The target is an HPt domain-containing protein from an unclassified bacterium, and the sequence shown may be just one domain of it. The site is mostly helical, with acidic side chains lying among hydrophobic and aromatic ones.

Target sequence: MSVETSTVESVLNLAEAMSNLDGDTELLQEIMEIFLETAEGQLAAIQSGIEAGDVKQVAVDAHGMKGGASNFCARNFVNCALKLELKAKEGNLDGAQELLDNMQEAFRELQEVATFINWDEVEKNWNN

Our binder is a 125-residue nanobody, starting from this sequence: EVQLVESGGGVVQPGGSLRLSCAASGFTISSYLMYWYRQAAGIERELIAAITTSGLTLYVDSVKGRFTISRDNSENTMYLQMNSLRAEDTGLYYCARLDKYPRKPGYNVIEFASWGQGTLVTVSS

This is the structural model for those sequences.
């Protein structure tokens, strides 16, 4: 592998993601691509929901993003999304903005690390 | 206007050290994912090292432990400290700023980045 895998794995666990998908590298690429393409819009919808006081919409949107990110084992993002989901399910949005800010920071970190993934090496490591 | 100017290249013996600089203007260097790439004659540019907006550093295996990427925000400058240089490190060294994230994760970022003109490093054998 040409780039050190431990740095990528500090943000997302590709080995675990491959294991969860029974080694389907193309599926992992596809779900990650879809998540990265849609996440900014989904985060903006959560922002709007917080401003509108719409606890149900915030819980639904946070749950959806958590599920999407879980598929490729982006641990920090998943944890941030879970905290926001649980806060919204309690029926109040006190402190929700800080939780969304943490989600946005975790997403930026994921975006940056995703540019370093070598998919040929990910597949090779699984088959080895 | 976004500009990246590399300097610090030169001729050095194997085992020697050099420090490359990438002076940035037109943007704040700590706000972007920044790279060092190198290009040997007849070969495509290859990634050497990167530093993320949060300060996380990445290295290719061939330079890990020998090269250190860093930045100085007060000088708006990125550095590459190169130690234990080898003949295979010879090449034109570029700094780059990622302008847009590629649609596909792991996609080659060359067409999504702004580049400097490069600084030549020659490790004589």

Every structure and binding outcome here comes from computation, and none is measured. Residues are numbered sequentially along each chain, without an antibody numbering scheme. Each variant is made from the best design so far, which we call the parent.

Problem: Does aspartate in place of Ser54, in CDR2, strengthen the binder's hold on the target?

Solution: No, predicted binding gets far weaker, and the parent stays. Ser54 only grazes the target's Glu112, and the variant cannot be placed reliably. A plausible reason is repulsion, since the mutation brings a negative charge near the target's Glu105 and Glu109.

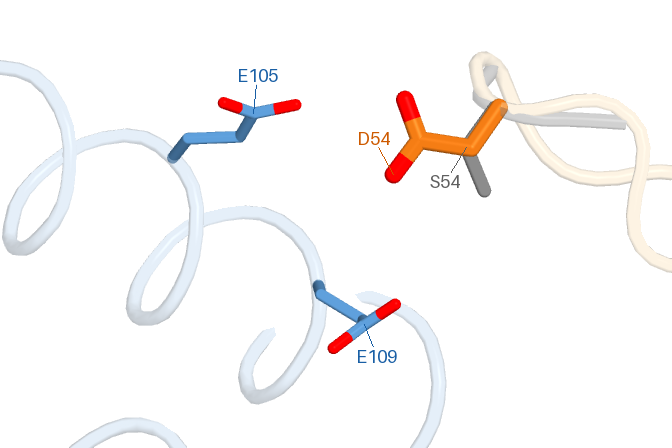
Aspartate (orange) in place of Ser54 (gray), laid onto the parent's pose, with target residues Glu105 and Glu109 in blue. Dashes in these pictures mark polar contacts in a single prediction; the text follows the consensus of the predictions, so the two can differ.

Problem: Do serine in place of Thr53, in CDR2, and tryptophan in place of Arg103, in CDR3, together weaken or strengthen binding?

Solution: Neither; predicted binding is about steady, so we keep the parent. Ser53 preserves threonine's backbone and side-chain hydrogen bonds to the target's Glu112, but loses its packing against that residue and Arg108. Trp103 still rests against the target's Glu37, without arginine's salt bridge, and the binder's Pro105 loses some contacts too. The contacts do not explain why these losses cost so little.

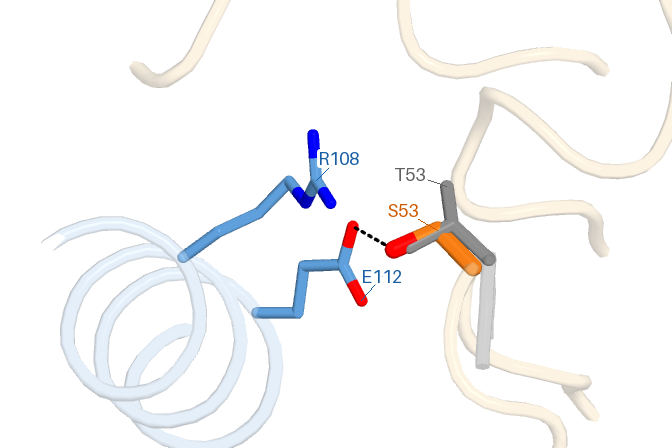
Serine in place of Thr53, with target residues Arg108 and Glu112.

Problem: Consider serine in place of Pro105, in CDR3. Is it worth making?

Solution: Probably not; binding is predicted to fall, and proline stays. Pro105 nestles among the target's Met32, Glu33, Leu36 and Trp119, and its backbone hydrogen-bonds to that tryptophan. No dependable pose emerges with serine. A small polar side chain presumably suits this largely hydrophobic patch poorly, and it may also loosen a loop that proline stiffens.

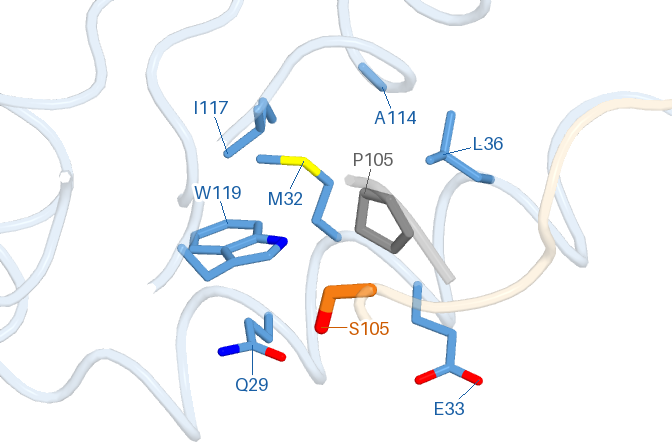
Serine in place of Pro105, laid onto the parent's pose, with target residues including Met32, Glu33, Leu36 and Trp119.

Problem: What verdict would you give histidine in place of Thr52, in CDR2?

Solution: Unfavourable; predicted binding goes down sharply, and the parent stands. Thr52 lies against the target's Glu112. The variant's placement is too uncertain to read contacts from, but an imidazole ring may simply be too large for the space threonine occupies.

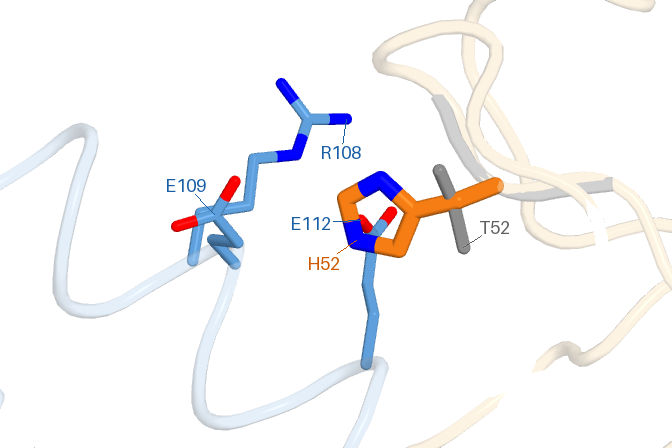
Histidine in place of Thr52, laid onto the parent's pose, with target residues Arg108, Glu109 and Glu112.

Problem: Does isoleucine in place of Thr53 reduce binding to the target?

Solution: Yes, it reduces predicted binding, so we retain threonine. Isoleucine is likewise branched, but has no hydroxyl to offer the target's Glu112, and the variant finds no convincing pose. Recall that serine, tolerated in the earlier pair, keeps this hydrogen bond while giving up packing. The comparison suggests that the hydroxyl is what matters here.

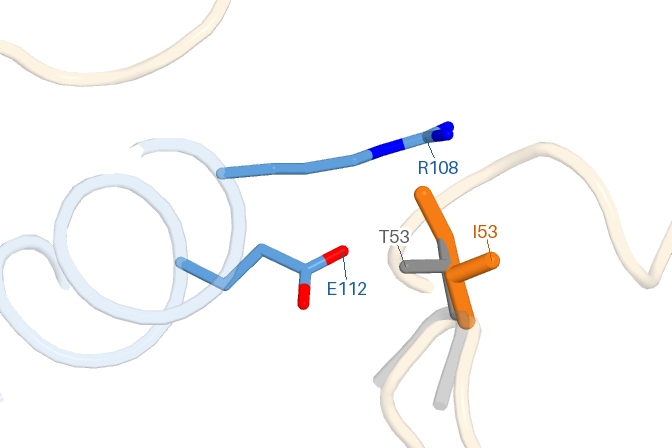
Isoleucine in place of Thr53, laid onto the parent's pose, with target residues Arg108 and Glu112.

Problem: Good or bad for binding: tyrosine in place of Leu58, in CDR2?

Solution: Good; predicted binding improves, and this variant becomes the parent. Leucine touches the target's Val3, Thr7 and Phe116, whereas tyrosine keeps only Phe116, a natural partner for an aromatic ring.

The surroundings shift as well. The binder's Leu33 and Tyr35 leave the target's Phe116 for Thr115, to which Tyr35 now hydrogen-bonds. The binder's Leu56 reaches the target's Val8, while its Tyr59 loses a backbone hydrogen bond to the target's Glu4. The gain may owe as much to this reseating as to the ring itself.

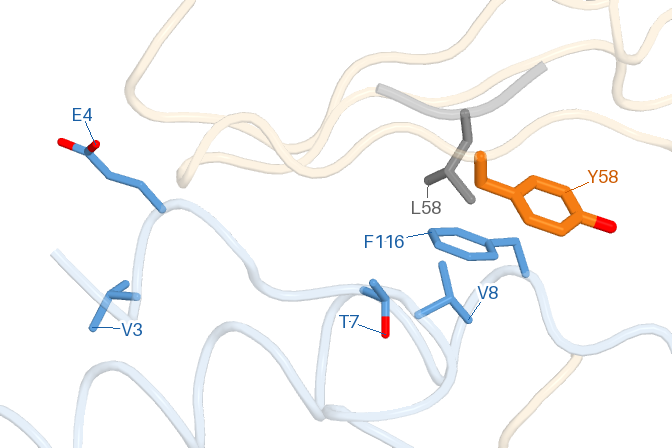
Tyrosine in place of Leu58, with target residues Val3, Glu4, Thr7, Val8 and Phe116.

Problem: Does phenylalanine in place of Tyr101, in CDR3, strengthen the binder's hold?

Solution: Yes, it strengthens predicted binding, and we carry it forward alongside Tyr58. The ring still lies across the target's Gln111, Glu112 and Thr115, and now meets Arg108 as well. Without its hydroxyl, it probably settles more comfortably against the carbon-rich parts of these polar side chains.

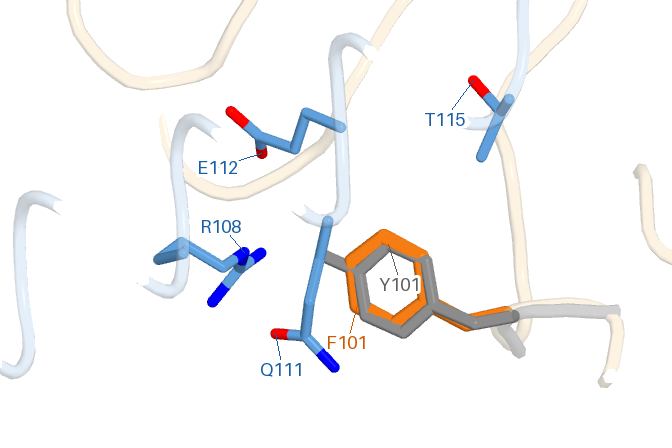
Phenylalanine in place of Tyr101, with target residues Arg108, Gln111, Glu112 and Thr115.

Problem: Do isoleucine in place of Tyr58 and leucine in place of Phe101 together weaken or strengthen binding?

Solution: They greatly weaken predicted binding, and neither is kept. Ile58 still touches the target's Phe116, while Leu101 keeps the target's Arg108, Gln111 and Glu112 but loses Thr115. The binder's Leu33 and Tyr35 also slip from Thr115 back to Phe116, undoing much of the earlier reseating. Hydrophobicity alone seems insufficient, although we cannot divide the loss between the two mutations.

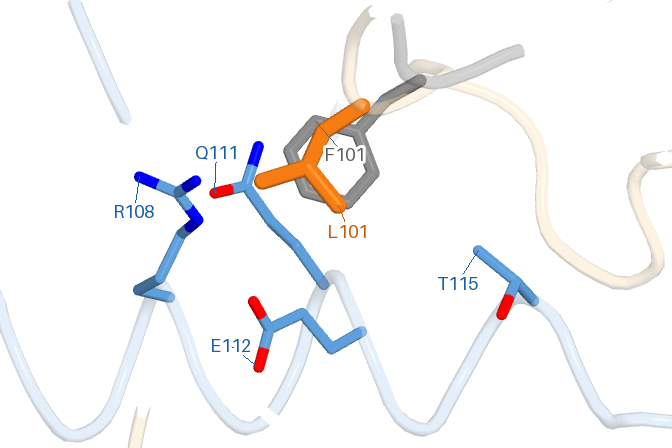
Leucine in place of Phe101, with target residues Arg108, Gln111, Glu112 and Thr115.

Problem: Suppose we put phenylalanine in place of Tyr58. Is that worthwhile?

Solution: Probably not; binding is predicted to fall steeply, so Tyr58 stays. Either ring contacts the target's Phe116. However, the binder's Leu47, Leu56 and Phe101 lose the target's Phe116, Val8 and Arg108, respectively, even as its Pro105 and Tyr107 gain contacts. The hydroxyl appears to matter, perhaps for seating the binder, though no hydrogen bond from it to the target is seen.

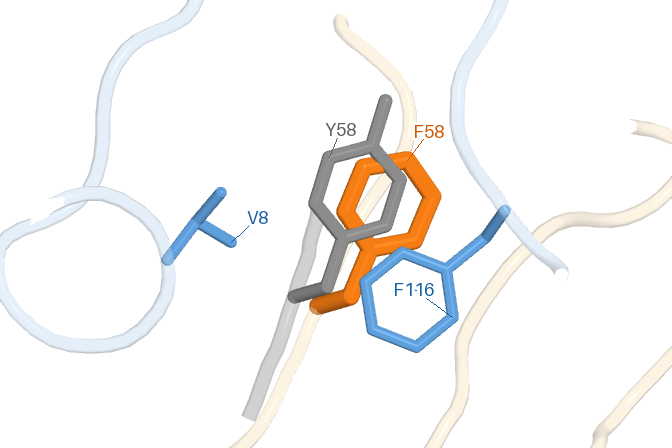
Phenylalanine in place of Tyr58, with target residues Val8 and Phe116.

Problem: What is your verdict on histidine in place of Tyr35, in CDR1, together with tyrosine in place of Gly106, in CDR3?

Solution: Unfavourable; computed binding goes far down, and the parent is unchanged. Tyr35's hydrogen bond to the target's Thr115 disappears, as does Gly106's backbone hydrogen bond to the target's Ala114. His35 hardly reaches Thr115, and Tyr106 merely skims the target from Ala114 to Ile117 and at Trp119. Either mutation, or both, could be responsible.

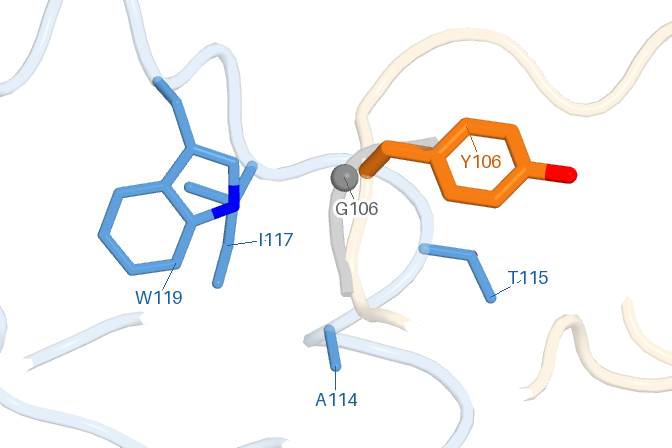
Tyrosine in place of Gly106, with target residues Ala114, Thr115, Ile117 and Trp119.

Problem: Do glutamates in place of Tyr107 and Ile110, both in CDR3, reduce binding?

Solution: No, they increase predicted binding, and the pair joins the parent. Before and after, position 107 only brushes the target's Thr115, and position 110 has no lasting target contact. Elsewhere, the binder's Tyr58 gains packing against the target's Val8, while its Ser31 loses a backbone hydrogen bond to the target's Arg108. These small shifts do not explain the improvement, and neither glutamate can be credited alone.

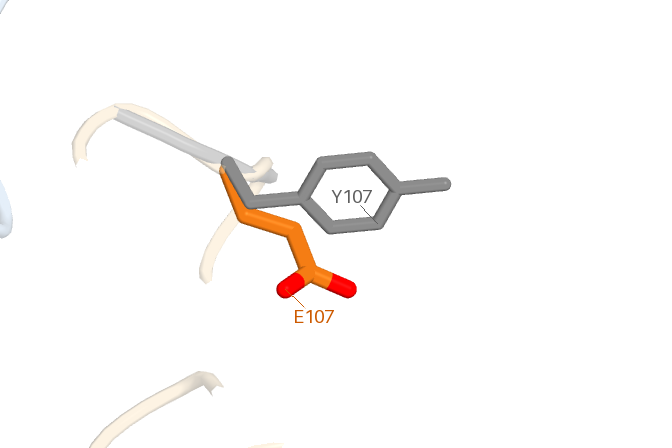
Glutamate in place of Tyr107, with no target residue near enough to be drawn.

Problem: Good or bad for binding: tryptophan in place of Tyr35?

Solution: Bad; modelled binding declines, and we keep tyrosine. The hydrogen bond to the target's Thr115 goes, and tryptophan makes no consistent target contact, although the binder's Leu56 picks up the target's Glu109. The larger ring apparently cannot put a polar group where tyrosine puts its hydroxyl. Histidine's failure to make that bond fits the same reading.

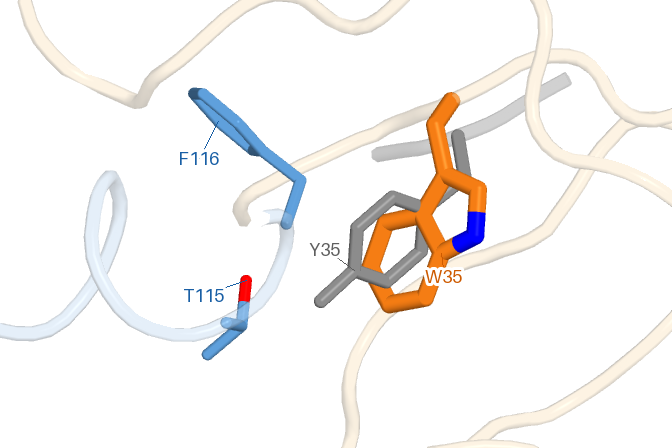
Tryptophan in place of Tyr35, with target residues Thr115 and Phe116.

Problem: Do leucine in place of Ser54 and tyrosine in place of Phe101 strengthen the binder's hold?

Solution: No, predicted binding gets weaker, and the parent remains. In this parent, Ser54 hydrogen-bonds to the target's Glu109. Leucine trades that bond for packing against the target's Glu105 and Glu109, while Tyr101 loses touch with the target's Arg108. We have already seen tyrosine rank below phenylalanine here, so leucine's own effect is uncertain.

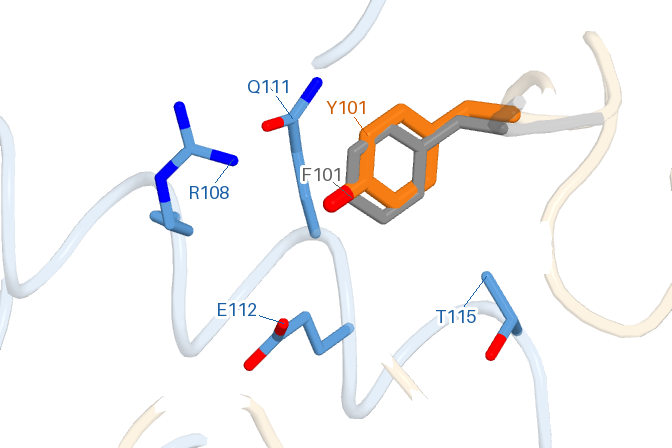
Tyrosine in place of Phe101, with target residues Arg108, Gln111, Glu112 and Thr115.

Problem: Does serine in place of Phe101 weaken or strengthen binding?

Solution: It weakens predicted binding severely, and we set it aside. Phenylalanine spans the target's helix from Arg108 to Thr115, whereas the serine variant has no trustworthy pose. Serine is probably too small and polar to cover that surface.

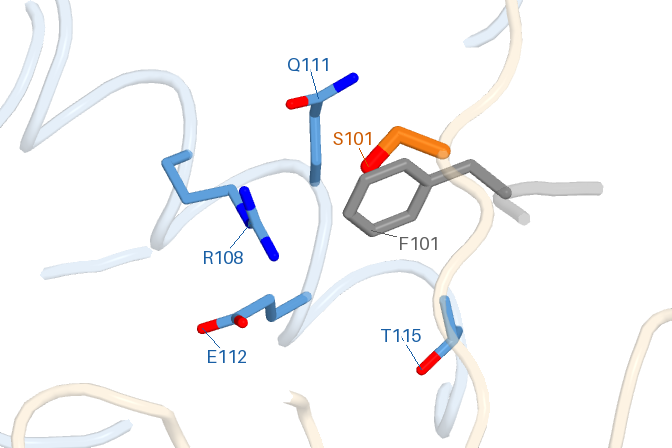
Serine in place of Phe101, laid onto the parent's pose, with target residues Arg108, Gln111, Glu112 and Thr115.

Problem: Think about leucine in place of Gly106. Is it worth it?

Solution: Probably not; binding is expected to fall, and glycine stays. Leucine touches the target's Gln29, but the backbone hydrogen bond to the target's Ala114 is lost. Next door, the binder's Pro105 loses its packing against the target's Met32 and its hydrogen bond to Trp119. Since the Tyr106 variant also lacks the Ala114 bond, this close backbone approach may need glycine's small size or flexibility.

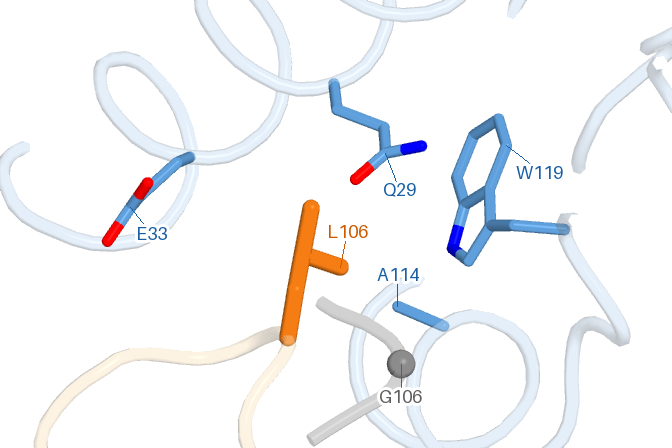
Leucine in place of Gly106, with the parent laid onto the variant's pose and target residues Gln29, Glu33, Ala114 and Trp119 drawn.

The best design overall carries tyrosine in place of Leu58, phenylalanine in place of Tyr101, and glutamates in place of Tyr107 and Ile110. It ranks far above the start in predicted binding, and its interface is modelled with confidence.

Its sequence: EVQLVESGGGVVQPGGSLRLSCAASGFTISSYLMYWYRQAAGIERELIAAITTSGLTYYVDSVKGRFTISRDNSENTMYLQMNSLRAEDTGLYYCARLDKFPRKPGENVEEFASWGQGTLVTVSS

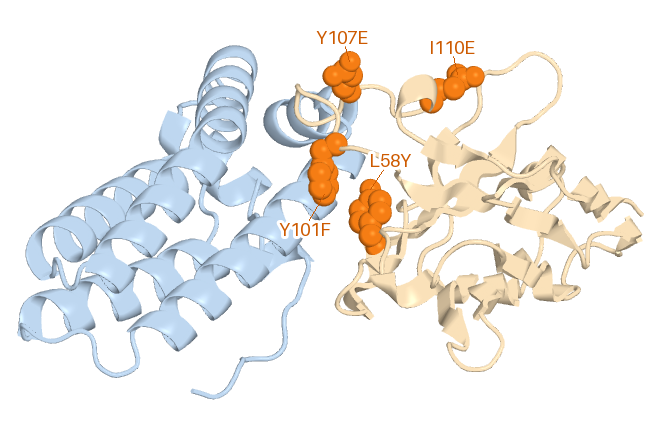
The whole final complex, with the target pale blue, the binder pale orange, and side chains that differ from the start as orange spheres.

So what does this target want from a binder? Along the target's helix from Arg108 to Phe116, the predictions favour particular aromatic residues: phenylalanine at binder position 101 to cover the helix, tyrosine at 35 to hydrogen-bond with Thr115, and tyrosine at 58 against Phe116 and nearby Val8. The binder's Leu33, Leu47 and Ala50 add packing around them.

Facing the target's Glu109 and Glu112, the predictions favour small hydroxyl-bearing side chains at binder positions 52 to 54. In CDR3, they favour Pro105 in the hydrophobic patch by the target's Trp119, and Gly106 against the backbone of the target's Ala114. Glutamates at binder positions 107 and 110 are favoured as a pair, for reasons that remain unclear.

The same predictions argue against a negative charge at binder position 54, bulk at 52 or 106, tryptophan at 35, and serine at 101 or 105. They also argue against removing the hydroxyl at 53 or 58, or adding one to the ring at 101. Against this target, the choice between tyrosine and phenylalanine has to be made position by position.